# Reading a nanobody interface with a PsbP domain

An aspartate on a target loop meets three parts of the starting nanobody: its N-terminus, CDR1 and a salt-bridging lysine in CDR3. The target is a PsbP C-terminal domain-containing protein from Hymenobacter.

Target: MIRLLCLFLLLLPLGARAQIEPEGPLQWVRLPQYQLQYHVPADWTPVRQITDSSLVVTYFNPDHTLRFVAGKVQNAAARTTPAEALAQLARQYGVTPPPPVPAAYDGVQFLETAGTGRLDGQPQRYQALAAEHRGHLLLVYITGAPEVFVAHQAEVQRILHSMRTYRGRGR

Starting binder: EVQLVESGGGLVQPGGSLRLSCAASGGTLFTFPTGWFRQAPGKEREFVAAIIQLFGITAYADSVKGRFTISADNSKNTAYLQMNSLKPEDTAVYYCAKTNYRNNIDWGQGTLVTVSS

A model of the two together, with the target as the first chain:
């Protein structure tokens, strides 16, 4: 089973790994094309969705009940906005897209939504952020069973709201 | 429960084309990596192609790049594999696969593609 996930996705993106493991239970996950980084618990493990690690990262908590996903939306739609990306995500859960709420993290302007619906016939809750930053459309979300999500709500908030810019070379 | 049903396999001559379909029920393809694997007689199952519709991302095995195209139609909850310039070494059972919300794989039953004169 795990080997088939490796066949779907390249597991070890160089750009997505934390450069320095923080003291205690957290690690930095960097998105170099955005010059953004997130604090993710150190015991969450990455699963790559495709071979190009700079585009999308996925991390699971140890029992695979919560999933952190962050990446660049590459849809060909010429006018996909942060609000539209959040609405597309909500519709996949069968949720009427709620009005997004503005949120700023380290000077970057996001739109934020949350919802509870179904994926694969199973109840699933999500909380998501989207922004246009450095000419790219970013989508970031955490999702899982509603009871797990509620039990870990403080952790979910810390991860999603941990975003920081960093200075790097290039754009 | 998620079910994946493949169709479109068959016998085709070298250089020909086939289009495989994978229709999903009881689950969604859009947000999850979805793709195709194949298993030739006496070989291990190998990756062919994958798509993540939400991010607009595709990936291909080197052996099929430029010949195969993966796509999906979200309104039909269906993924497709267009196979052009088929070769005898493409002969295999083709399986549709989808990761699920727990990071496990849901598999289809498979569809046979035979490429021979």
């Amino acid at each position: 089973m795990i080997r088939l996930l490796c066949l779907f996705l390249l597991l070890l993106p160089l750009g997505a790994r934390a450069q320095i493991e923080p003291e205690g239970p957290l690690q930095w996950v960097r998105l170099p094309q955005y010059q953004l980084q997130y604090h993710v618990p150190a015991d969450w493990t990455p699963v790559r969705q495709i071979t190009d690690s700079s585009l999308v990262v996925t991390y699971f908590n140890p029992d695979h009940t919560l999933r952190f996903v962050a990446g660049k939306v590459q849809n060909a739609a010429a006018r996909t906005t942060p609000a539209e990306a959040l609405a597309q995500l909500a519709r996949q859960y069968g949720v009427t897209p709620p009005p997004p709420v503005p949120a700023a993290y380290d000077g970057v302007q996001f739109l934020e939504t949350a919802g509870t619906g179904r994926l694969d016939g199973q109840p699933q809750r999500y909380q998501a952020l989207a922004a246009e930053h450095r000419g790219h459309l970013l989508l970031v979300y955490i999702t899982g069973a509603p009871e797990v999500f509620v039990a870990h709500q403080a952790e979910v908030q810390r991860i999603l709201h941990s975003m920081r810019t960093y200075r790097g070379r290039g754009r | 429960e998620v079910q994946l049903v493949e169709s479109g396999g068959g016998l085709v001559q070298p250089g020909g084309s086939l289009r495989l379909s994978c229709a999903a029920s009881g689950g969604t393809l859009f947000t999850f990596p979805t793709g195709w694997f194949r298993q030739a007689p006496g070989k291990e199952r190998e990756f062919v192609a994958a798509i993540i519709q939400l991010f607009g991302i595709t990936a291909y095995a080197d052996s099929v790049k430029g010949r195969f195209t993966i796509s999906a139609d979200n309104s039909k909850n269906t993924a497709y594999l267009q196979m052009n310039s088929l070769k005898p070494e493409d002969t295999a059972v083709y399986y549709c696969a989808k990761t699920n919300y727990r990071n496990n794989i849901d598999w289809g039953q498979g569809t046979l593609v035979t490429v021979s004169s």

However plausible, all structures and binding effects here are computed, not measured.

Numbering is sequential along each chain. Changes are always in the binder, and three-letter names denote target residues unless marked otherwise. Each mutant is made from, and compared with, the incumbent, the best design so far.

## CDR2 and the target's strands

Isoleucine 52, against Ile50, changes to tyrosine, and threonine 99, without steady contacts, to lysine. Is the effect on affinity positive, negative or null?

Prediction: Positive, and both changes carry forward. The tyrosine grazes Gln49, Ile50, Thr51, Val56, Thr58 and Val69, and the lysine brushes Arg48. Such light contacts leave the gain unexplained.

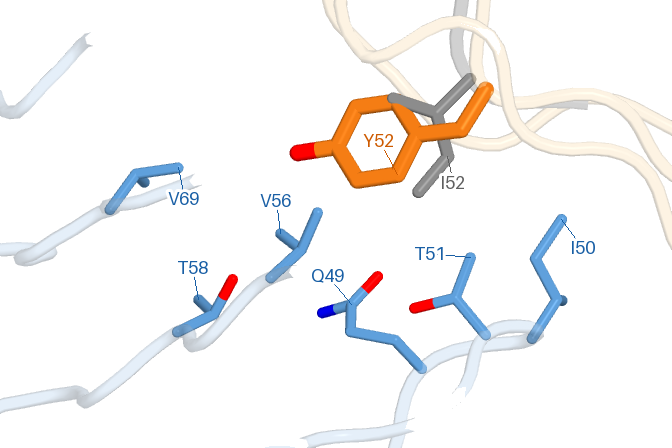
Isoleucine 52 to tyrosine near Ile50 and Val56, with the old side chain gray, the new orange and target residues blue. These views use one predicted model apiece and draw its polar contacts as dashes; the text goes by what most predictions agree on, which may be fewer bonds.

Binder Phe55 lies across Val56 and Val69 through Val73, pairing backbones with Gln74. Is phenylalanine 55 to lysine expected to increase affinity, together with alanine 59 (grazing Ile50) to proline and tyrosine 101 (contacting Arg67 and Gln122) to phenylalanine?

Prediction: No; a large decrease is expected. No reliable pose emerges, but a charge on that hydrophobic surface is a plausible cause.

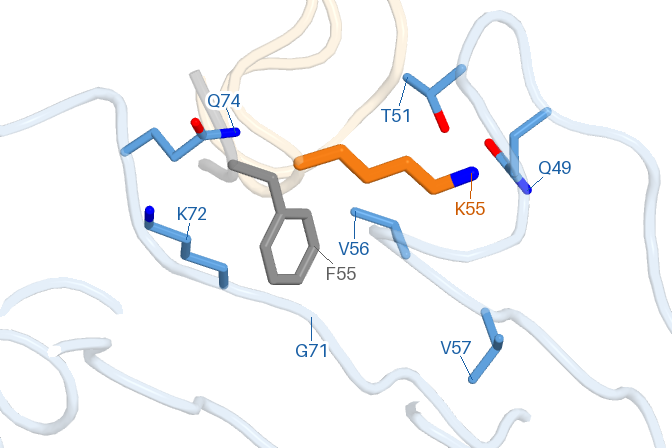
Phenylalanine 55 to lysine, overlaid on the incumbent's pose near Val56, Gly71 and Gln74.

Phenylalanine 30 (on Gln92) changes to aspartate, alanine 50 (on Ile50) to tyrosine, and tyrosine 52 (skimming the strands) to glutamate. Is this mutant better, worse or tied?

Prediction: Worse. The aspartate's backbone hydrogen-bonds to Gln92 and the new tyrosine meets Ile50, but the glutamate finds no steady partner. Trading aromatics for acids may sacrifice packing.

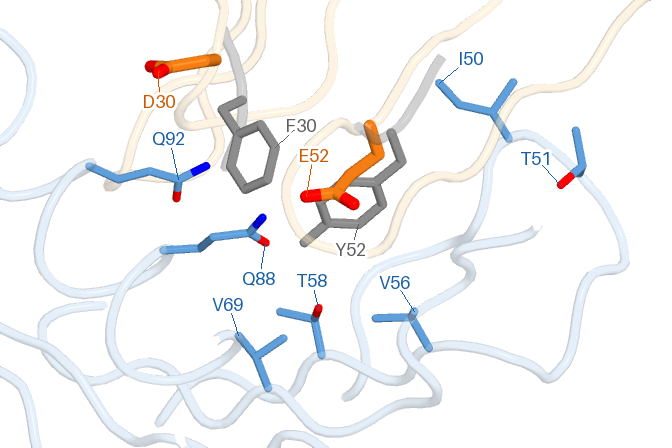
Tyrosine 52 to glutamate and phenylalanine 30 to aspartate, with Ile50, Val56 and Gln92.

Glycine 56, grazing Gln74, changes to arginine, and tyrosine 101, on Gln122 with its backbone bonded to Arg67, to isoleucine. Which binds more strongly, mutant or incumbent?

Prediction: The mutant appears stronger and becomes the incumbent. The arginine lies along Val73 and Gln74 and hydrogen-bonds to Thr80, while the isoleucine nestles against Leu119, Gln122 and Gln124. Either added reach or added packing could be responsible.

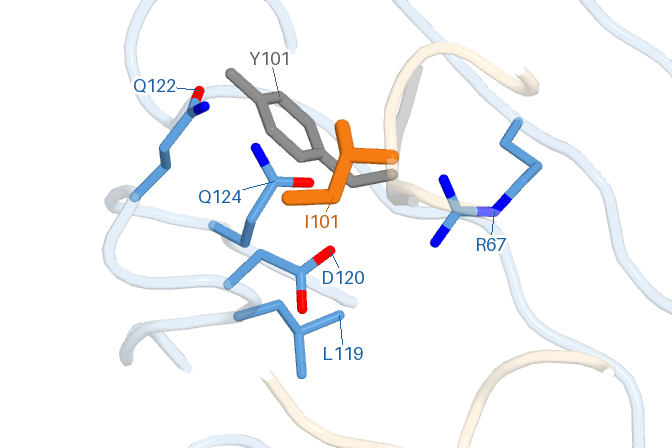
Tyrosine 101 to isoleucine, with Leu119, Gln122 and Gln124.

Phenylalanine 55, on the hydrophobic strands, changes to leucine, and isoleucine 57, against Leu55 and Gln74, to serine. Does the mutant gain or lose affinity?

Prediction: It loses a great deal. The leucine keeps some packing but gives up Val69, Ala70 and the backbone bond to Gln74. The serine makes only glancing contacts, and binder Arg56 releases Val73 and Thr80, suggesting that smaller side chains unseat the loop.

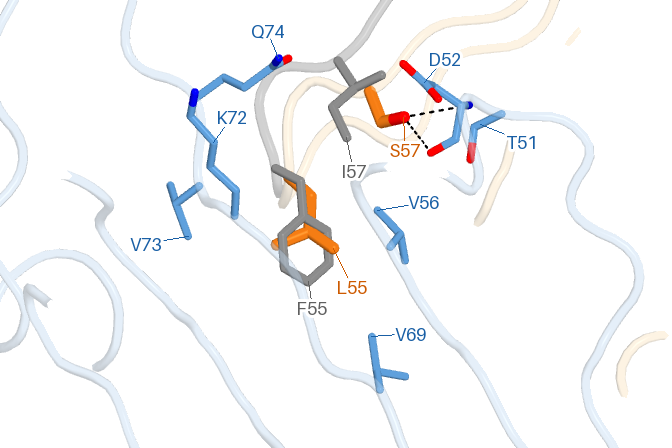
Phenylalanine 55 to leucine and isoleucine 57 to serine, with Val56, Val69 and Gln74.

## CDR1 between the helix and Asp120

Would threonine 31 (on Gln92) to isoleucine, with asparagine 103 (on Val47 and Phe60) to glycine, mature affinity?

Prediction: No, affinity stays about flat and the incumbent remains. The isoleucine adds Leu89, Tyr93 and Leu119, while the glycine nearly loses both partners. These effects may offset each other.

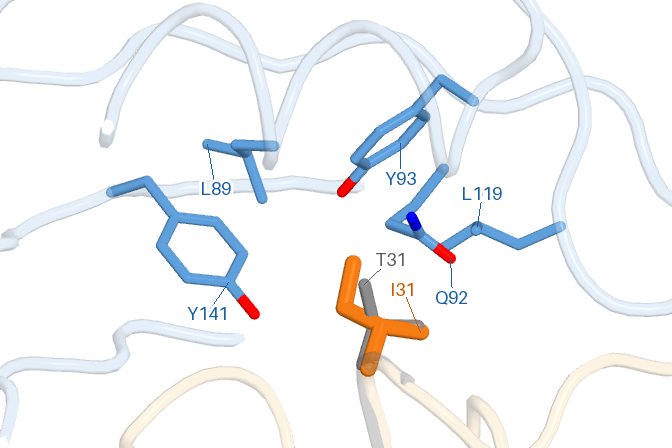
Threonine 31 to isoleucine, with Leu89, Gln92 and Tyr93.

Threonine 31 (on Gln92) to isoleucine now accompanies phenylalanine 32 (on Leu119 and Asp120) to aspartate and glutamine 53 (without steady contacts) to leucine. Is the effect positive, negative or null?

Prediction: Essentially null. The isoleucine packs as before, and the leucine finds no partner. The aspartate forms a salt bridge with Arg67, perhaps offset by repulsion from Asp120.

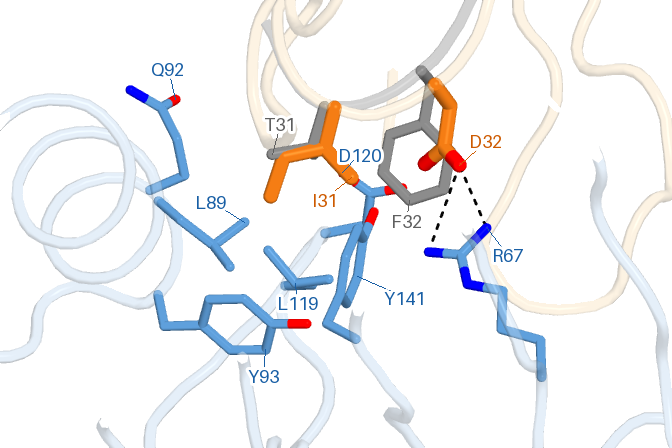
Threonine 31 to isoleucine and phenylalanine 32 to aspartate, with Arg67, Tyr93 and Asp120.

Is threonine 31 (on Gln92) to isoleucine expected to increase affinity alongside threonine 58 (without steady contacts) to isoleucine?

Prediction: No; little change is expected. Binder Ile31 again reaches Leu89, Tyr93 and Leu119, while binder Ile58 stays unengaged. CDR2 sheds some packing, possibly cancelling any benefit.

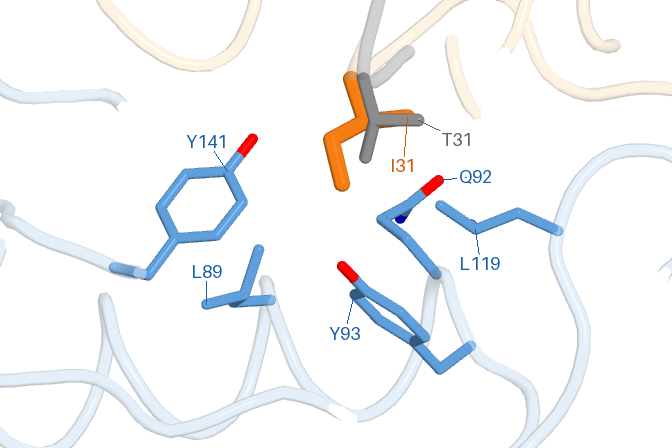
Threonine 31 to isoleucine, with Leu89, Tyr93 and Leu119.

Phenylalanine 32 (on Leu119 and Asp120) changes to isoleucine, and alanine 50 (on Ile50 and Thr51) to glycine. Better, worse or tie?

Prediction: Worse. The isoleucine only brushes Asp120, and the glycine Thr51. Both give up packing without a compensating bond, which probably explains the decline.

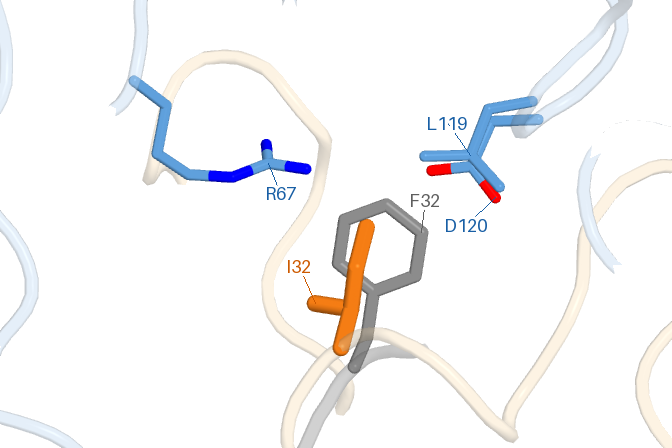
Phenylalanine 32 to isoleucine, with Arg67, Leu119 and Asp120.

## The Gln74 loop and the wider site

Phenylalanine 30 (on Gln88 and Gln92) changes to aspartate, and arginine 56 (on Val73, Gln74 and Thr80) to tyrosine. Does mutant or incumbent bind more strongly?

Prediction: The incumbent. The tyrosine keeps Val73 and Gln74 but lacks the Thr80 hydrogen bond, and the aspartate holds Gln92 but not Gln88. Either loss could matter.

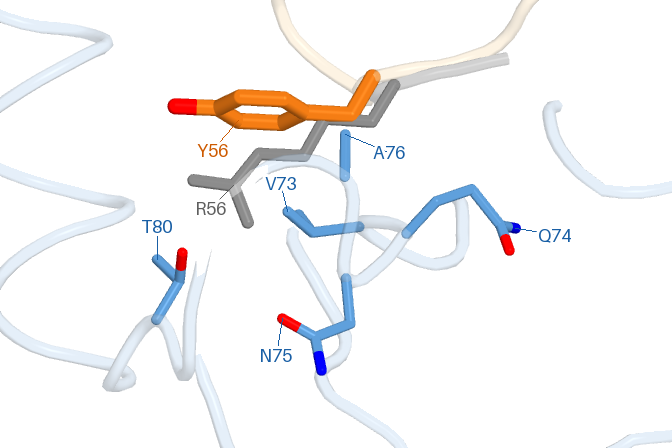
Arginine 56 to tyrosine, with Val73, Gln74 and Thr80.

Is affinity gained or lost with arginine 56 (bonded to Thr80) to tyrosine plus asparagine 100 (grazing Asp120) to arginine?

Prediction: It is lost. The new arginine merely skims Asp120. The tyrosine hydrogen-bonds to Asn75 and Gln88, but these bonds apparently cannot replace what binder Arg56 provides.

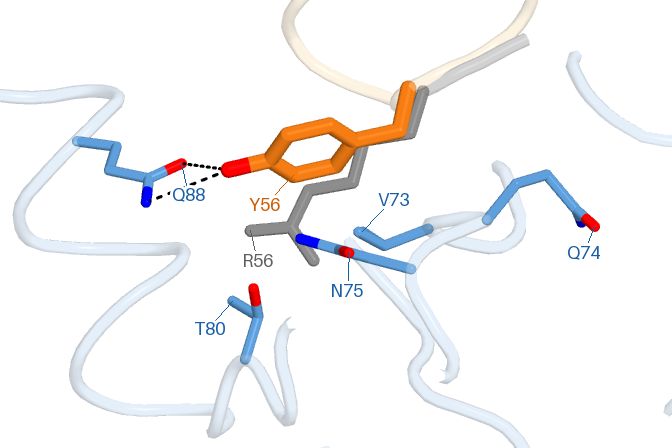
Arginine 56 to tyrosine, with Asn75, Thr80 and Gln88.

Would arginine 56 (bonded to Thr80) to tyrosine, with isoleucine 101 (on Leu119, Gln122 and Gln124) to tyrosine, count as affinity maturation?

Prediction: No, it erodes affinity. Binder Tyr101 regains its backbone bond to Arg67 but leaves Leu119 and Gln124, and binder Tyr56 misses Thr80. Both losses may contribute.

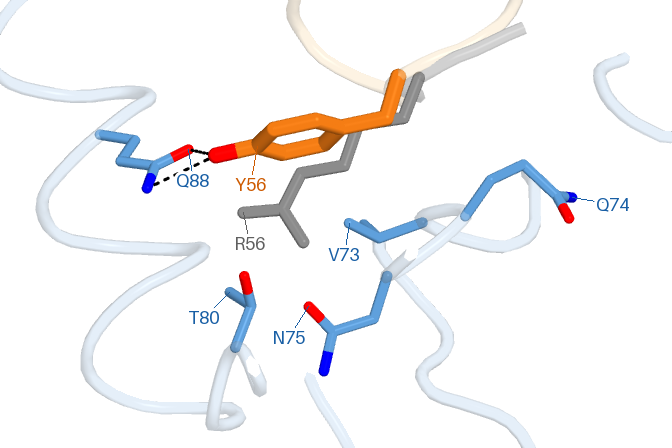
Arginine 56 to tyrosine, beside Val73, Gln74 and Thr80.

Phenylalanine 32 (on Leu119 and Asp120) changes to tyrosine, isoleucine 101 (on Leu119, Gln122 and Gln124) to proline, and asparagine 103 (on Val47 and Phe60) to threonine. Is the effect positive, negative or null?

Prediction: Strongly negative. The tyrosine hydrogen-bonds to Arg67 and the threonine keeps both partners, but the proline only grazes Phe60 and Asp120. Lost packing and a constrained CDR3 backbone are plausible causes.

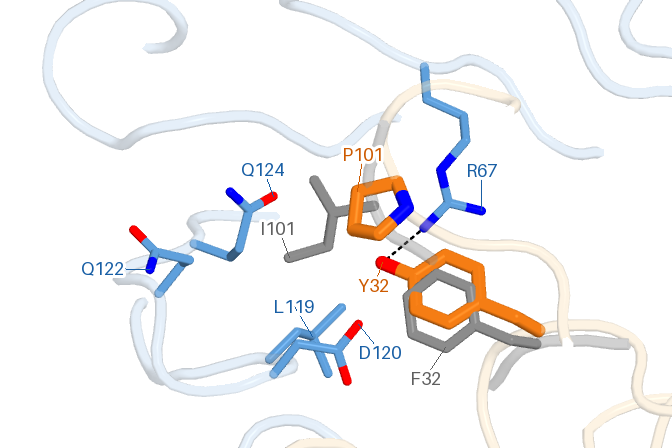
Isoleucine 101 to proline and phenylalanine 32 to tyrosine, with Arg67, Leu119 and Gln122.

Should affinity increase with phenylalanine 32 (on Leu119 and Asp120) to leucine and arginine 56 (on Val73, Gln74 and Thr80) to histidine?

Prediction: No; a decrease is expected. The histidine bonds to Gln74's backbone but misses Val73 and Thr80, while the leucine scarcely reaches Arg67 and Asp120. Both may be too short to preserve the earlier packing.

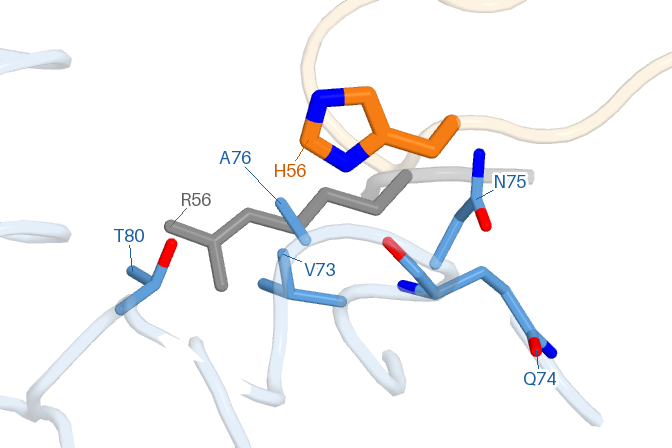
Arginine 56 to histidine, with Val73, Gln74 and Thr80.

## The strand surface and Arg67

Tyrosine 52 (on Val56) changes to isoleucine, phenylalanine 55 (across the strands) to isoleucine, and isoleucine 57 (on Leu55 and Gln74) to leucine. Better, worse or tie?

Prediction: Far worse. The binder cannot be placed with confidence, so contacts offer no explanation. This surface may need aromatic shape as well as hydrophobicity.

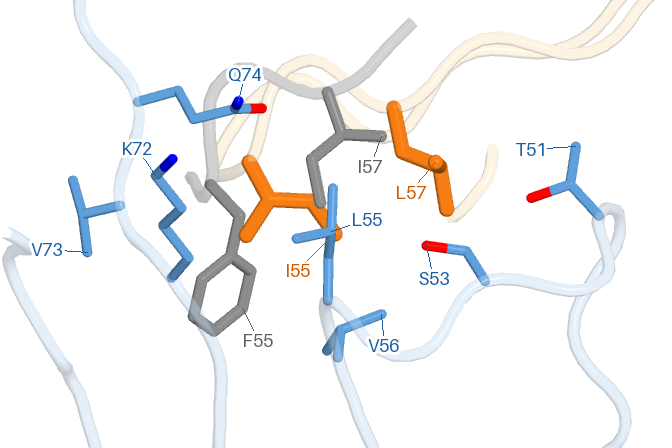
Phenylalanine 55 to isoleucine and isoleucine 57 to leucine, with Leu55, Val56 and Gln74.

Threonine 31 (on Gln92) changes to isoleucine, phenylalanine 32 (on Leu119 and Asp120) to aspartate, and asparagine 103 (on Val47 and Phe60) to glycine. Which binds more strongly, mutant or incumbent?

Prediction: The mutant appears stronger, and all three changes are kept. The isoleucine fits among Leu89, Gln92, Tyr93, Leu119 and Tyr141. The aspartate forms a salt bridge with Arg67, though it lies near Asp120, and binder Arg102 engages Asp63 and His64. Glycine might let CDR3 adjust around the altered CDR1, but the contacts do not establish why changes seen earlier in tied mutants help together.

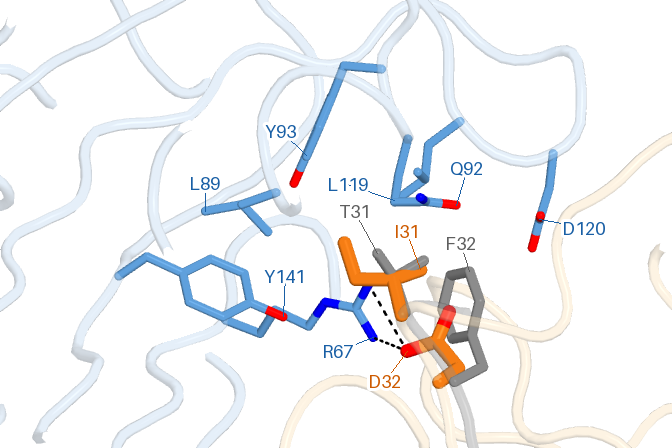
Threonine 31 to isoleucine and phenylalanine 32 to aspartate, with Arg67, Asp120 and Tyr141.

## The whole interface

This last mutant is the best overall, predicted to bind far better than the starting design.

Final binder: EVQLVESGGGLVQPGGSLRLSCAASGGTLFIDPTGWFRQAPGKEREFVAAIYQLFRITAYADSVKGRFTISADNSKNTAYLQMNSLKPEDTAVYYCAKKNIRGNIDWGQGTLVTVSS

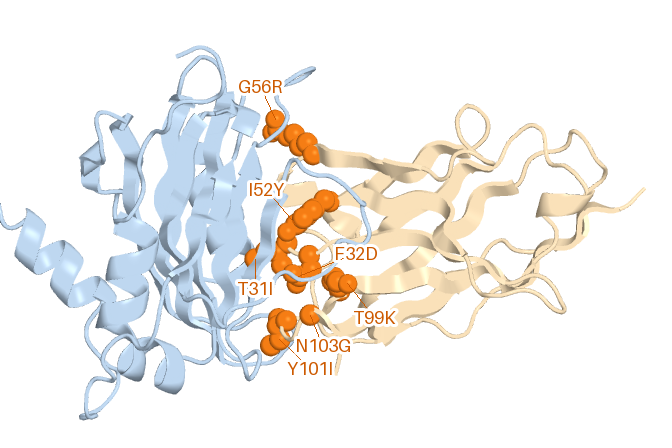
The final complex, with the target pale blue, the binder pale orange and side chains that differ from the start as orange spheres.

The predictions favor a CDR2 with phenylalanine at 55, covering the hydrophobic strands and pairing backbones with Gln74. Around it, the favored design has tyrosine at 52, aliphatic side chains at 54 and 57, and a long arginine at 56 reaching Thr80. In CDR3, it keeps binder Lys98 paired with Asp120 and binder Ile101 against Leu119. In CDR1, it keeps phenylalanine at 30, while isoleucine at 31 and aspartate at 32 are favored as a set with glycine at 103.

Because every mutant combines changes, advice about single positions is inference. With that limit, the predictions argue against lysine or aliphatic replacements at 55, tyrosine or histidine at 56, acids at 30 or 52, isoleucine or leucine at 32, and proline at 101.